The target is the 23S rRNA (uridine(2479)-2'-O)-methyltransferase of Streptomyces viridochromogenes: MARSRGERTPAARRITSRNARFQQWQALLGNRNKRTRAGEFLVMGVRPISLAVEHGWPVRTLLYDGQRELSKWARELLRTVRTEQIAMAPDLLMELGEKNEAPPEVVAVVEMPADDLDRIPVREDFLGVLFDRPTSPGNIGSIIRSADALGAHGLIVAGHAADVYDPKSVRSSTGSLFSLPAVRVPSPGEVMDWVEARRAAGTPIVLVGTDEHGDCDVFDFDFTQPTLLLIGNETAGLSNAWRTLCDYTVSIPMAGSASSLNAANAATAILYEAVRQRISGRTATTP

The starting design is a minibinder of 63 residues: LDDPFVKWDESWQRLLLNFLERIDARDAERRAAGDRSGRAFRGFMERRQMALAFLAEYDRRHA

Computed backbone of the complex, before any changes:
Amino acid sequence: MARSRGERTPAARRITSRNARFQQWQALLGNRNKRTRAGEFLVMGVRPISLAVEHGWPVRTLLYDGQRELSKWARELLRTVRTEQIAMAPDLLMELGEKNEAPPEVVAVVEMPADDLDRIPVREDFLGVLFDRPTSPGNIGSIIRSADALGAHGLIVAGHAADVYDPKSVRSSTGSLFSLPAVRVPSPGEVMDWVEARRAAGTPIVLVGTDEHGDCDVFDFDFTQPTLLLIGNETAGLSNAWRTLCDYTVSIPMAGSASSLNAANAATAILYEAVRQRISGRTATTP
Amino acid sequence: LDDPFVKWDESWQRLLLNFLERIDARDAERRAAGDRSGRAFRGFMERRQMALAFLAEYDRRHA
């Protein structure tokens, strides 16, 4: 009788020490290169894990608390998700989890999708966000959350940047990472090749940057056009290359400057205006 | 003028030329309609000037 390795009968696999497998998962917490080479990252929490499964993200391993009675949710998850399942000591789960919180009941090891701009759908009503060289994983997750909530079609994280799959990014996206395509693209040229290809195919994407002294106020720009909204780095703003390539720039009308808002808050405000225009059928006067 | 993420190749030159064509066409439409704005016109001029500066730098690197 042949038994497949790793998918053996549920005589539970257990990890109670910091063995080699545990150390490899632990390294995913802080090591971007390890995440990228392995093509996997860690996901925690009822809602993020549930959304990963719902949206068909491959789960390679479920690590669960082997010493306590599991919640109804965790028992259902383990019954329905066909993958390797490992009972883990709570103190080891705590090392994978958030500092200053109770050990997670379940940690999911989830496969990364390809970094492929074609994951982002582009059609007549395109609304996308580009974040130029973000330095904060928290801001990445927050923009993913806002863009998902406001019906944007994808996020591009451009250049040398903090990681989309950093535990802080994953956490701050509150599960939206699994529904909104977020694509890491180190090369601005690759982004522009993609934009030009979509323009040639018949979708006239406009690049809209943010600026304290933009071409017009955000309320006056026509966001019913297919739009890629460019959000600048937290400290330096948009690079000179990106500033140059903007078809338009907009200002948020407040105490004078988008630089006085957190990058994620600025993106949210502008996306809301875009959605307002698209829902109401109203268009701003062109600049 | 330096941007650490810019590759100074023919693709970059093409993007700059395409951009210039796009903004010059938009400006021509605004002129024809008599629709001019101080802020929008100033922004147009700044980006156009920067695109031309990038092209000059490209030419210098390939001289």

The site centres on a target helix bearing N240, A241, T244 and L245. Beside it lie Y248 and the acidic loop residues D215, D217 and D247, while another helix presents M192, E196 and R199. The binder meets this surface with an N-terminal loop and two helices. Below, positions up to 63 belong to the binder and all higher numbers to the target. Nothing here is measured: structures and outcomes alike are computed predictions. Each trial edits the incumbent, the best design so far.

Trial 1 changes F to L at position 19, and the variant underperforms the starting design in silico. From the binder's first helix, both side chains rest against T244 and L245, but with leucine the binder's R47 loses its contact with T244. The smaller side chain may fill this patch less well than a flat ring. F19 stays.

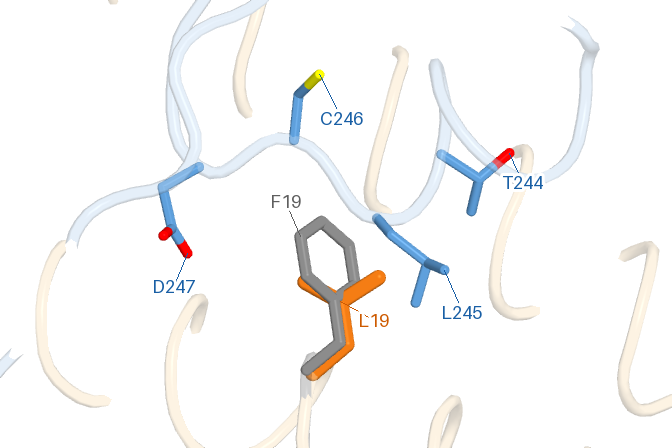
F to L at position 19 beside T244, L245, C246 and D247, with the old side chain gray, the new one orange and target residues blue. These views use one predicted model apiece and draw its polar contacts as dashes; the description keeps to bonds found in a majority of the models.

Trial 2, F to Y at position 54, performs about as well as the incumbent. This ring on the second helix lies against N240, A241 and T244. Tyrosine keeps those contacts and adds a hydrogen bond to the A241 backbone, which perhaps only repays the cost of taking its hydroxyl out of water. The edit is set aside.

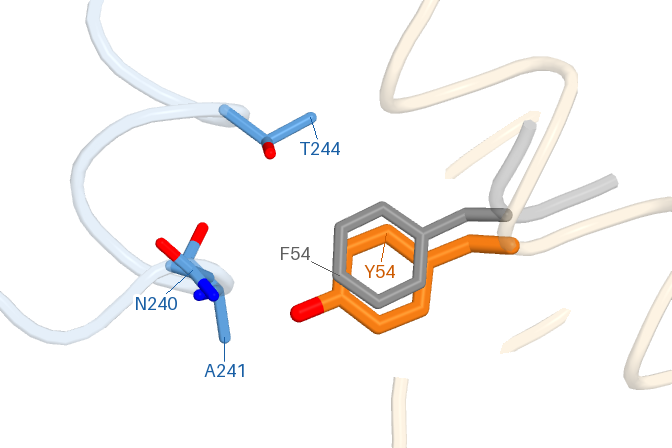
F to Y at position 54, with target residues N240, A241 and T244.

Trial 3 changes F to D at position 5 and outperforms the incumbent in silico. In the binder's loop, phenylalanine touches R133, G159, H160 and P188. Aspartate touches only G159, and the binder's D3 also loses its hydrogen bond to S239. The contacts do not explain the gain, though a small charged residue may suit this partly polar spot better than a hydrophobic ring. D5 is carried forward.

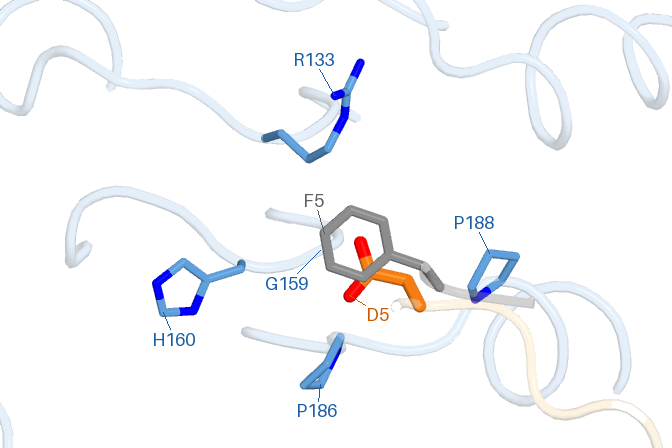
F to D at position 5, with target residues R133, G159, H160 and P188.

Trial 4 combines F to Y at position 19 with R to Y at position 22, and it underperforms by a wide margin. Y19 keeps T244 and L245 as neighbours and hydrogen bonds to the backbone of T244 and C246. Y22, a turn further along, trades arginine's salt bridge with D247 for hydrogen bonds to R199 and D247. The binder's R26 loses its hold on D247 too, salt bridge included. Lost charge pairing or an awkwardly buried hydroxyl could be responsible, but the edits cannot be separated. Both are dropped.

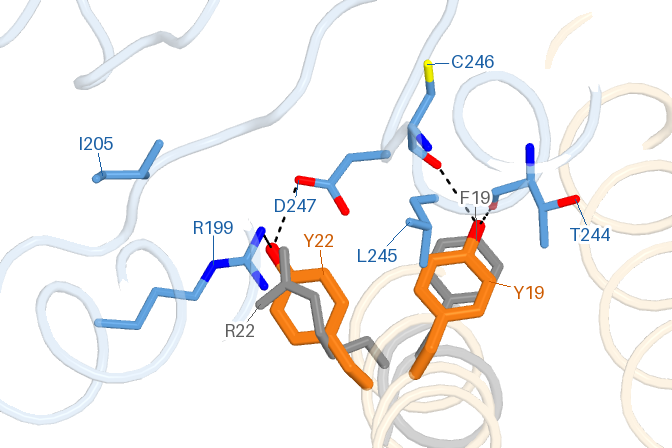
F to Y at position 19 and R to Y at position 22, with R199, T244, L245, C246 and D247.

Trial 5 returns to F to Y at position 54, now alongside D5, and draws level with the incumbent. The hydrogen bond to the A241 backbone appears again, and D3 also gains one to that residue's backbone. Extra hydrogen bonds need not improve a design, and the incumbent stands.

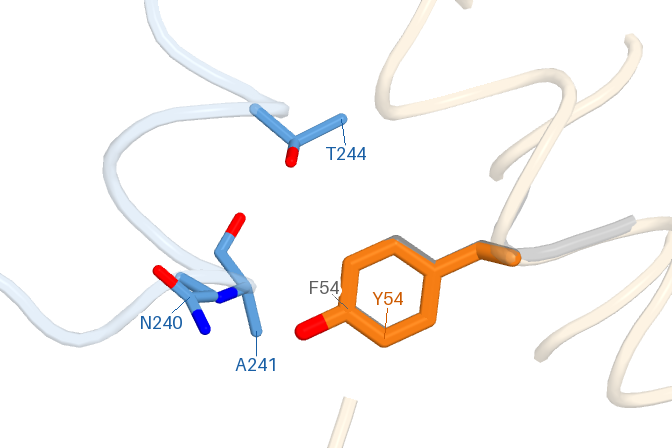
F to Y at position 54, next to the target's N240, A241 and T244.

Trial 6 pairs L to T at position 15 with F to Y at position 54, and together they outperform the incumbent in silico. On the first helix, leucine contacts M192 and E196, whereas threonine contacts M192 and L245. Y54 and D3 bond to the A241 backbone, S11 bonds to the G189 backbone, and D5 comes near the like charge of D132. Since Y54 alone changes little, the gain probably involves T15, by itself or in combination; its shorter side chain may let the helix settle more comfortably. Both edits are kept.

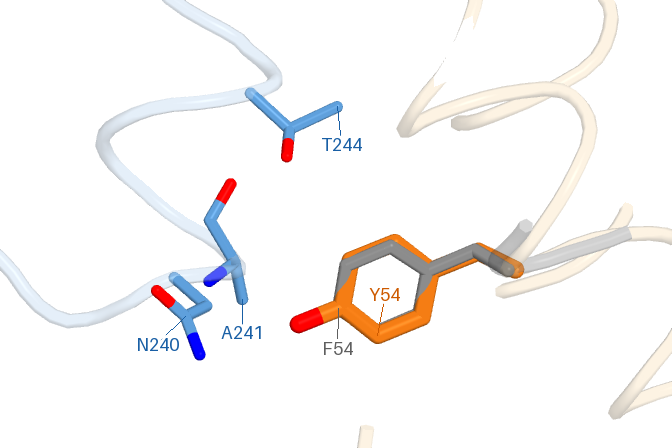
F to Y at position 54, one of the paired edits, with N240, A241 and T244.

Trial 7 makes F to S at position 19 and R to M at position 47. The variant greatly underperforms in silico. Serine hydrogen bonds to the T244 backbone but gives up the ring's packing against T244 and L245. On the second helix, R47 forms a salt bridge with D215, lies along T244 and C246, and bonds to the backbone of C246 and D247; methionine only grazes R243, T244 and C246. The binder shifts on the target, plausibly because packing and charge pairing go at once. Neither edit is retained.

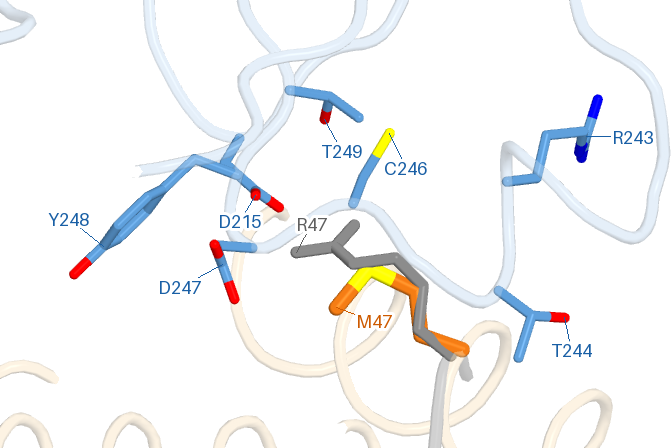
R to M at position 47, with target residues including D215, R243, T244, C246 and D247.

Trial 8, D to E at position 3, makes little difference. The longer loop side chain keeps the hydrogen bond to the A241 backbone and also reaches N240, touching it and bonding to its backbone. So near the chain's end, flexibility may offset such additions. D3 remains.

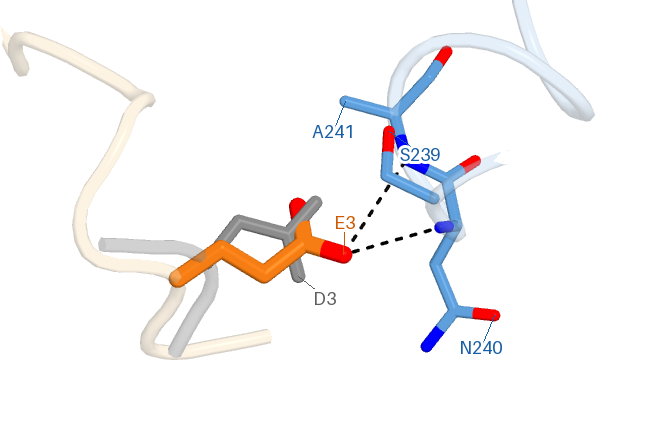
D to E at position 3, with target residues S239, N240 and A241.

Trial 9 changes N to K at position 18 and roughly matches the incumbent. Either residue leans from the first helix onto E196. Lysine forms no salt bridge there despite its opposite charge, and R47 loses its bond to the D247 backbone. N18 is retained.

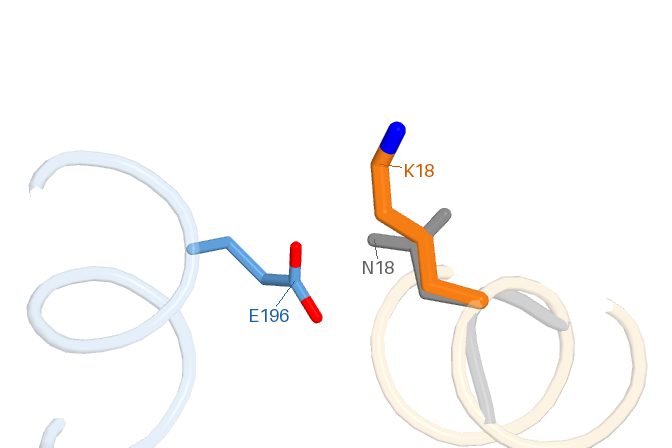
N to K at position 18, beside the target's E196.

Trial 10 makes R to K at both positions 26 and 30, with no appreciable change in silico. Late in the first helix, K26 preserves the bond to the D247 backbone and the contact with Y248. K30 loses arginine's bond to the backbone of P287, the target's last residue, and R39 loses contact with D215. Those interactions seem dispensable, but with no gain the arginines stay.

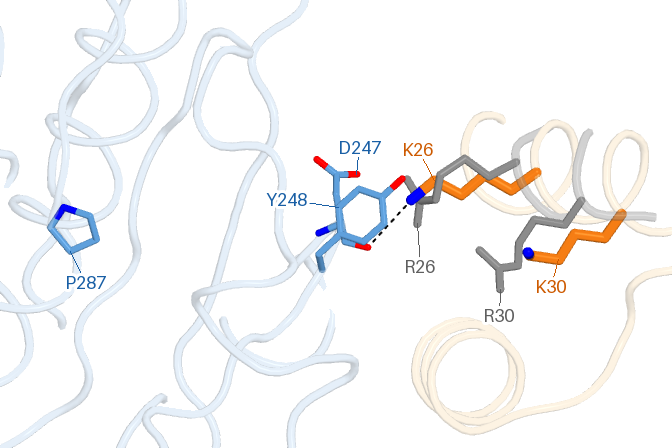
R to K at positions 26 and 30, with D247, Y248 and P287.

Trial 11 combines R to H at position 30 with Y to F at position 54 and comes out about even. H30 has no lasting target contact, and F54 keeps the ring's packing without the A241 hydrogen bond. Elsewhere, small contacts come and go. This supports the view that the hydroxyl at 54 and the bond to P287 add little. The incumbent is unchanged.

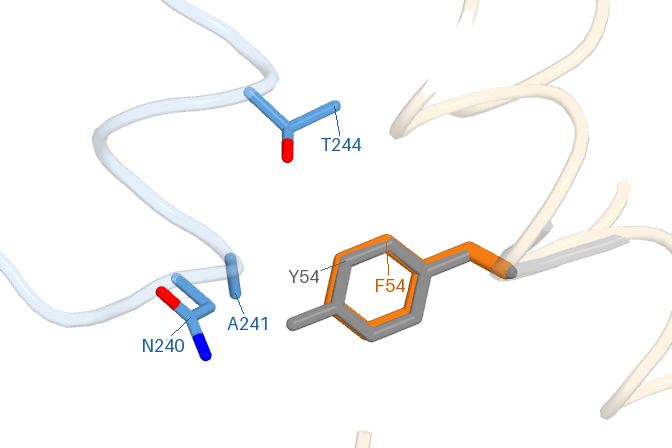
Y to F at position 54, with target residues N240, A241 and T244.

Trial 12, M to S at position 50, performs on a par with the incumbent. Serine, on the second helix, still touches T244 and now hydrogen bonds to it, while Y54 gains a bond to N240. Polar contacts may compensate for the lost nonpolar bulk. M50 stays.

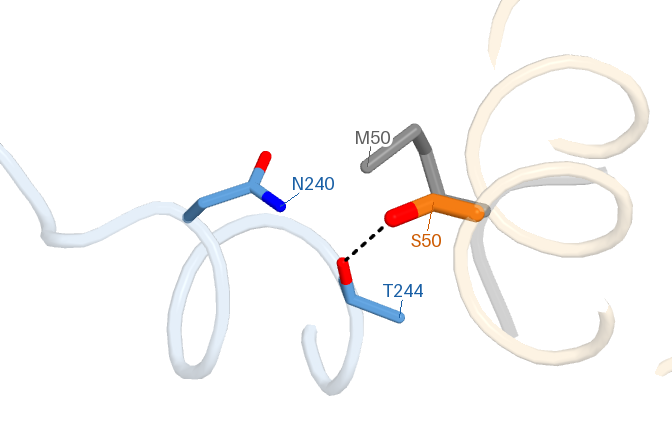
M to S at position 50, with the target's N240 and T244.

Trial 13 changes D to I at position 27, and the result outperforms the incumbent in silico. Neither residue makes a persistent target contact, and S11 loses its bond to G189, so the interface offers no explanation. Aspartate is a poor helix former, and replacing it may steady the first helix. I27 joins the incumbent.

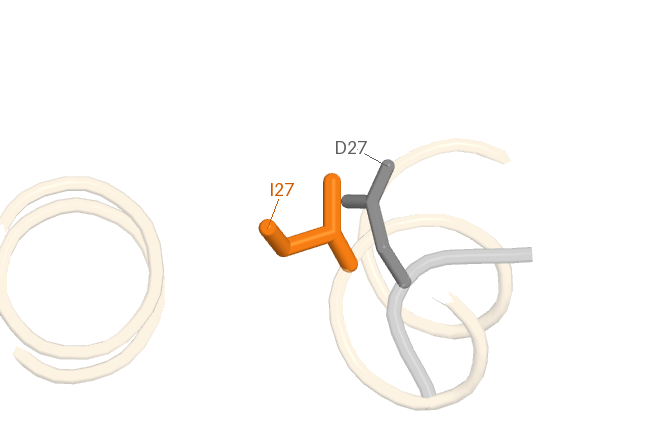
D to I at position 27, with no target residue near enough to draw.

Trial 14, F to Y at position 44, leaves performance essentially unchanged. This second-helix ring keeps its contact with Y248 and, as tyrosine, also reaches D215. The spot appears to accept either ring, and F44 is kept.

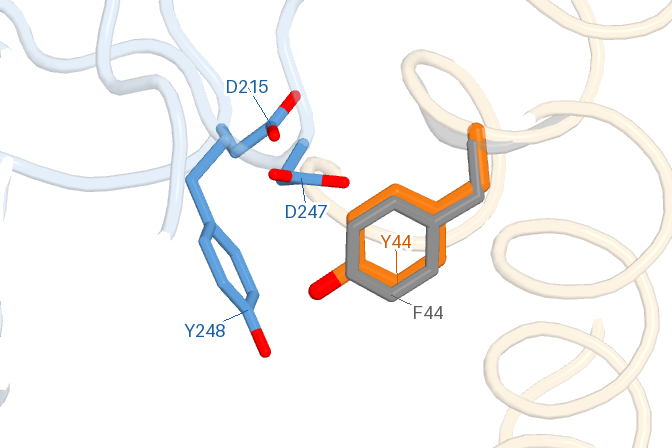
F to Y at position 44, with target residues D215, D247 and Y248.

Trial 15 changes N to R at position 18 and roughly ties with the incumbent. Arginine touches E196 as asparagine does, without a salt bridge, and D3 loses its bond to S239. As with lysine, a positive charge near this glutamate brings no predicted benefit, so N18 stays.

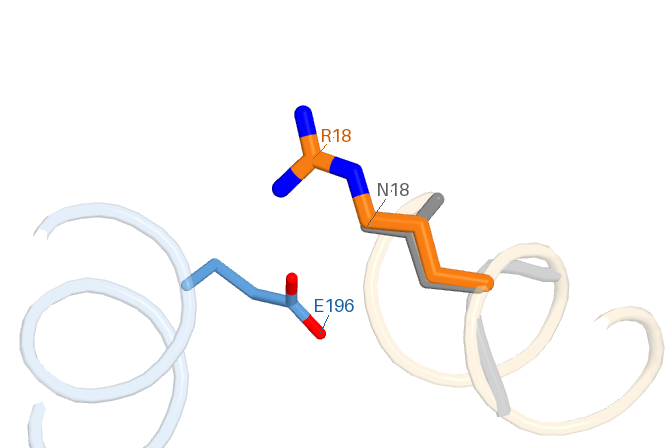
N to R at position 18, beside the target's E196.

Trial 16, R to V at position 47, heavily underperforms in silico. The variant cannot be placed reliably on the target, so its contacts are unknown. Valine is short and uncharged, unable to reproduce arginine's salt bridge with D215 or its hydrogen bond to the C246 backbone. This single edit suggests that R47 anchors the interface, consistent with trial 7. It is rejected.

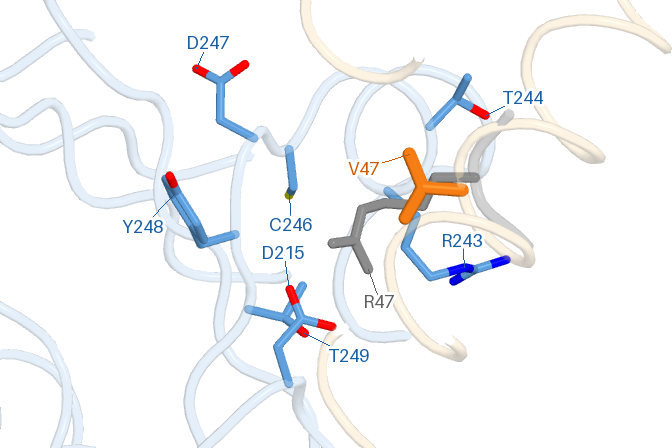
R to V at position 47, laid onto the incumbent's pose, with D215, T244, C246 and D247.

The best design overall carries D5, T15, I27 and Y54, and it far outperforms the start in silico, with a confidently predicted interface: LDDPDVKWDESWQRTLLNFLERIDARIAERRAAGDRSGRAFRGFMERRQMALAYLAEYDRRHA

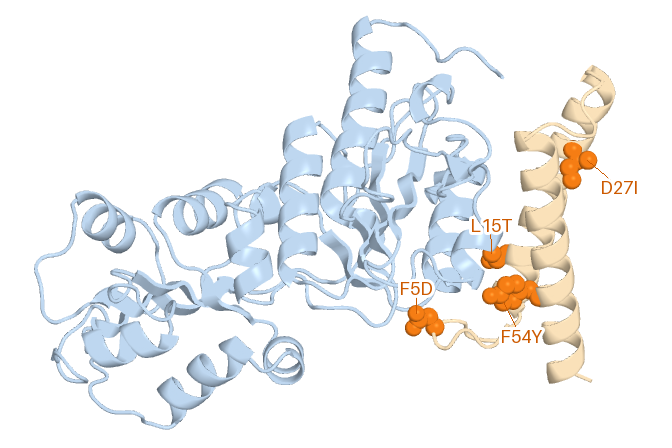
The final complex, with the target pale blue, the binder pale orange and side chains that differ from the start as orange spheres.

The predictions favor a binder that covers the target's N240 to L245 helix with aromatic rings and meets the neighbouring acidic loops with positive charge. Arginine at 47, paired with D215, has the strongest support, followed by phenylalanine at 19 against T244 and L245. In the final model, R22 and R26 pair with D247, though lysine is tolerated at 26. W12 against A241 and L245, R14 with D193, and R39 with D217 also take part, but no edit tests them.

The predictions also favor aspartate over phenylalanine at 5, threonine at 15 in the company of Y54, and isoleucine over aspartate at 27, away from the target. Either phenylalanine or tyrosine serves at 44 and 54, and positions 3, 18, 30 and 50 tolerate the substitutions tried. The changes to avoid are shortening and neutralizing R47, replacing F19 and, less certainly, giving up the charge pairing with D247.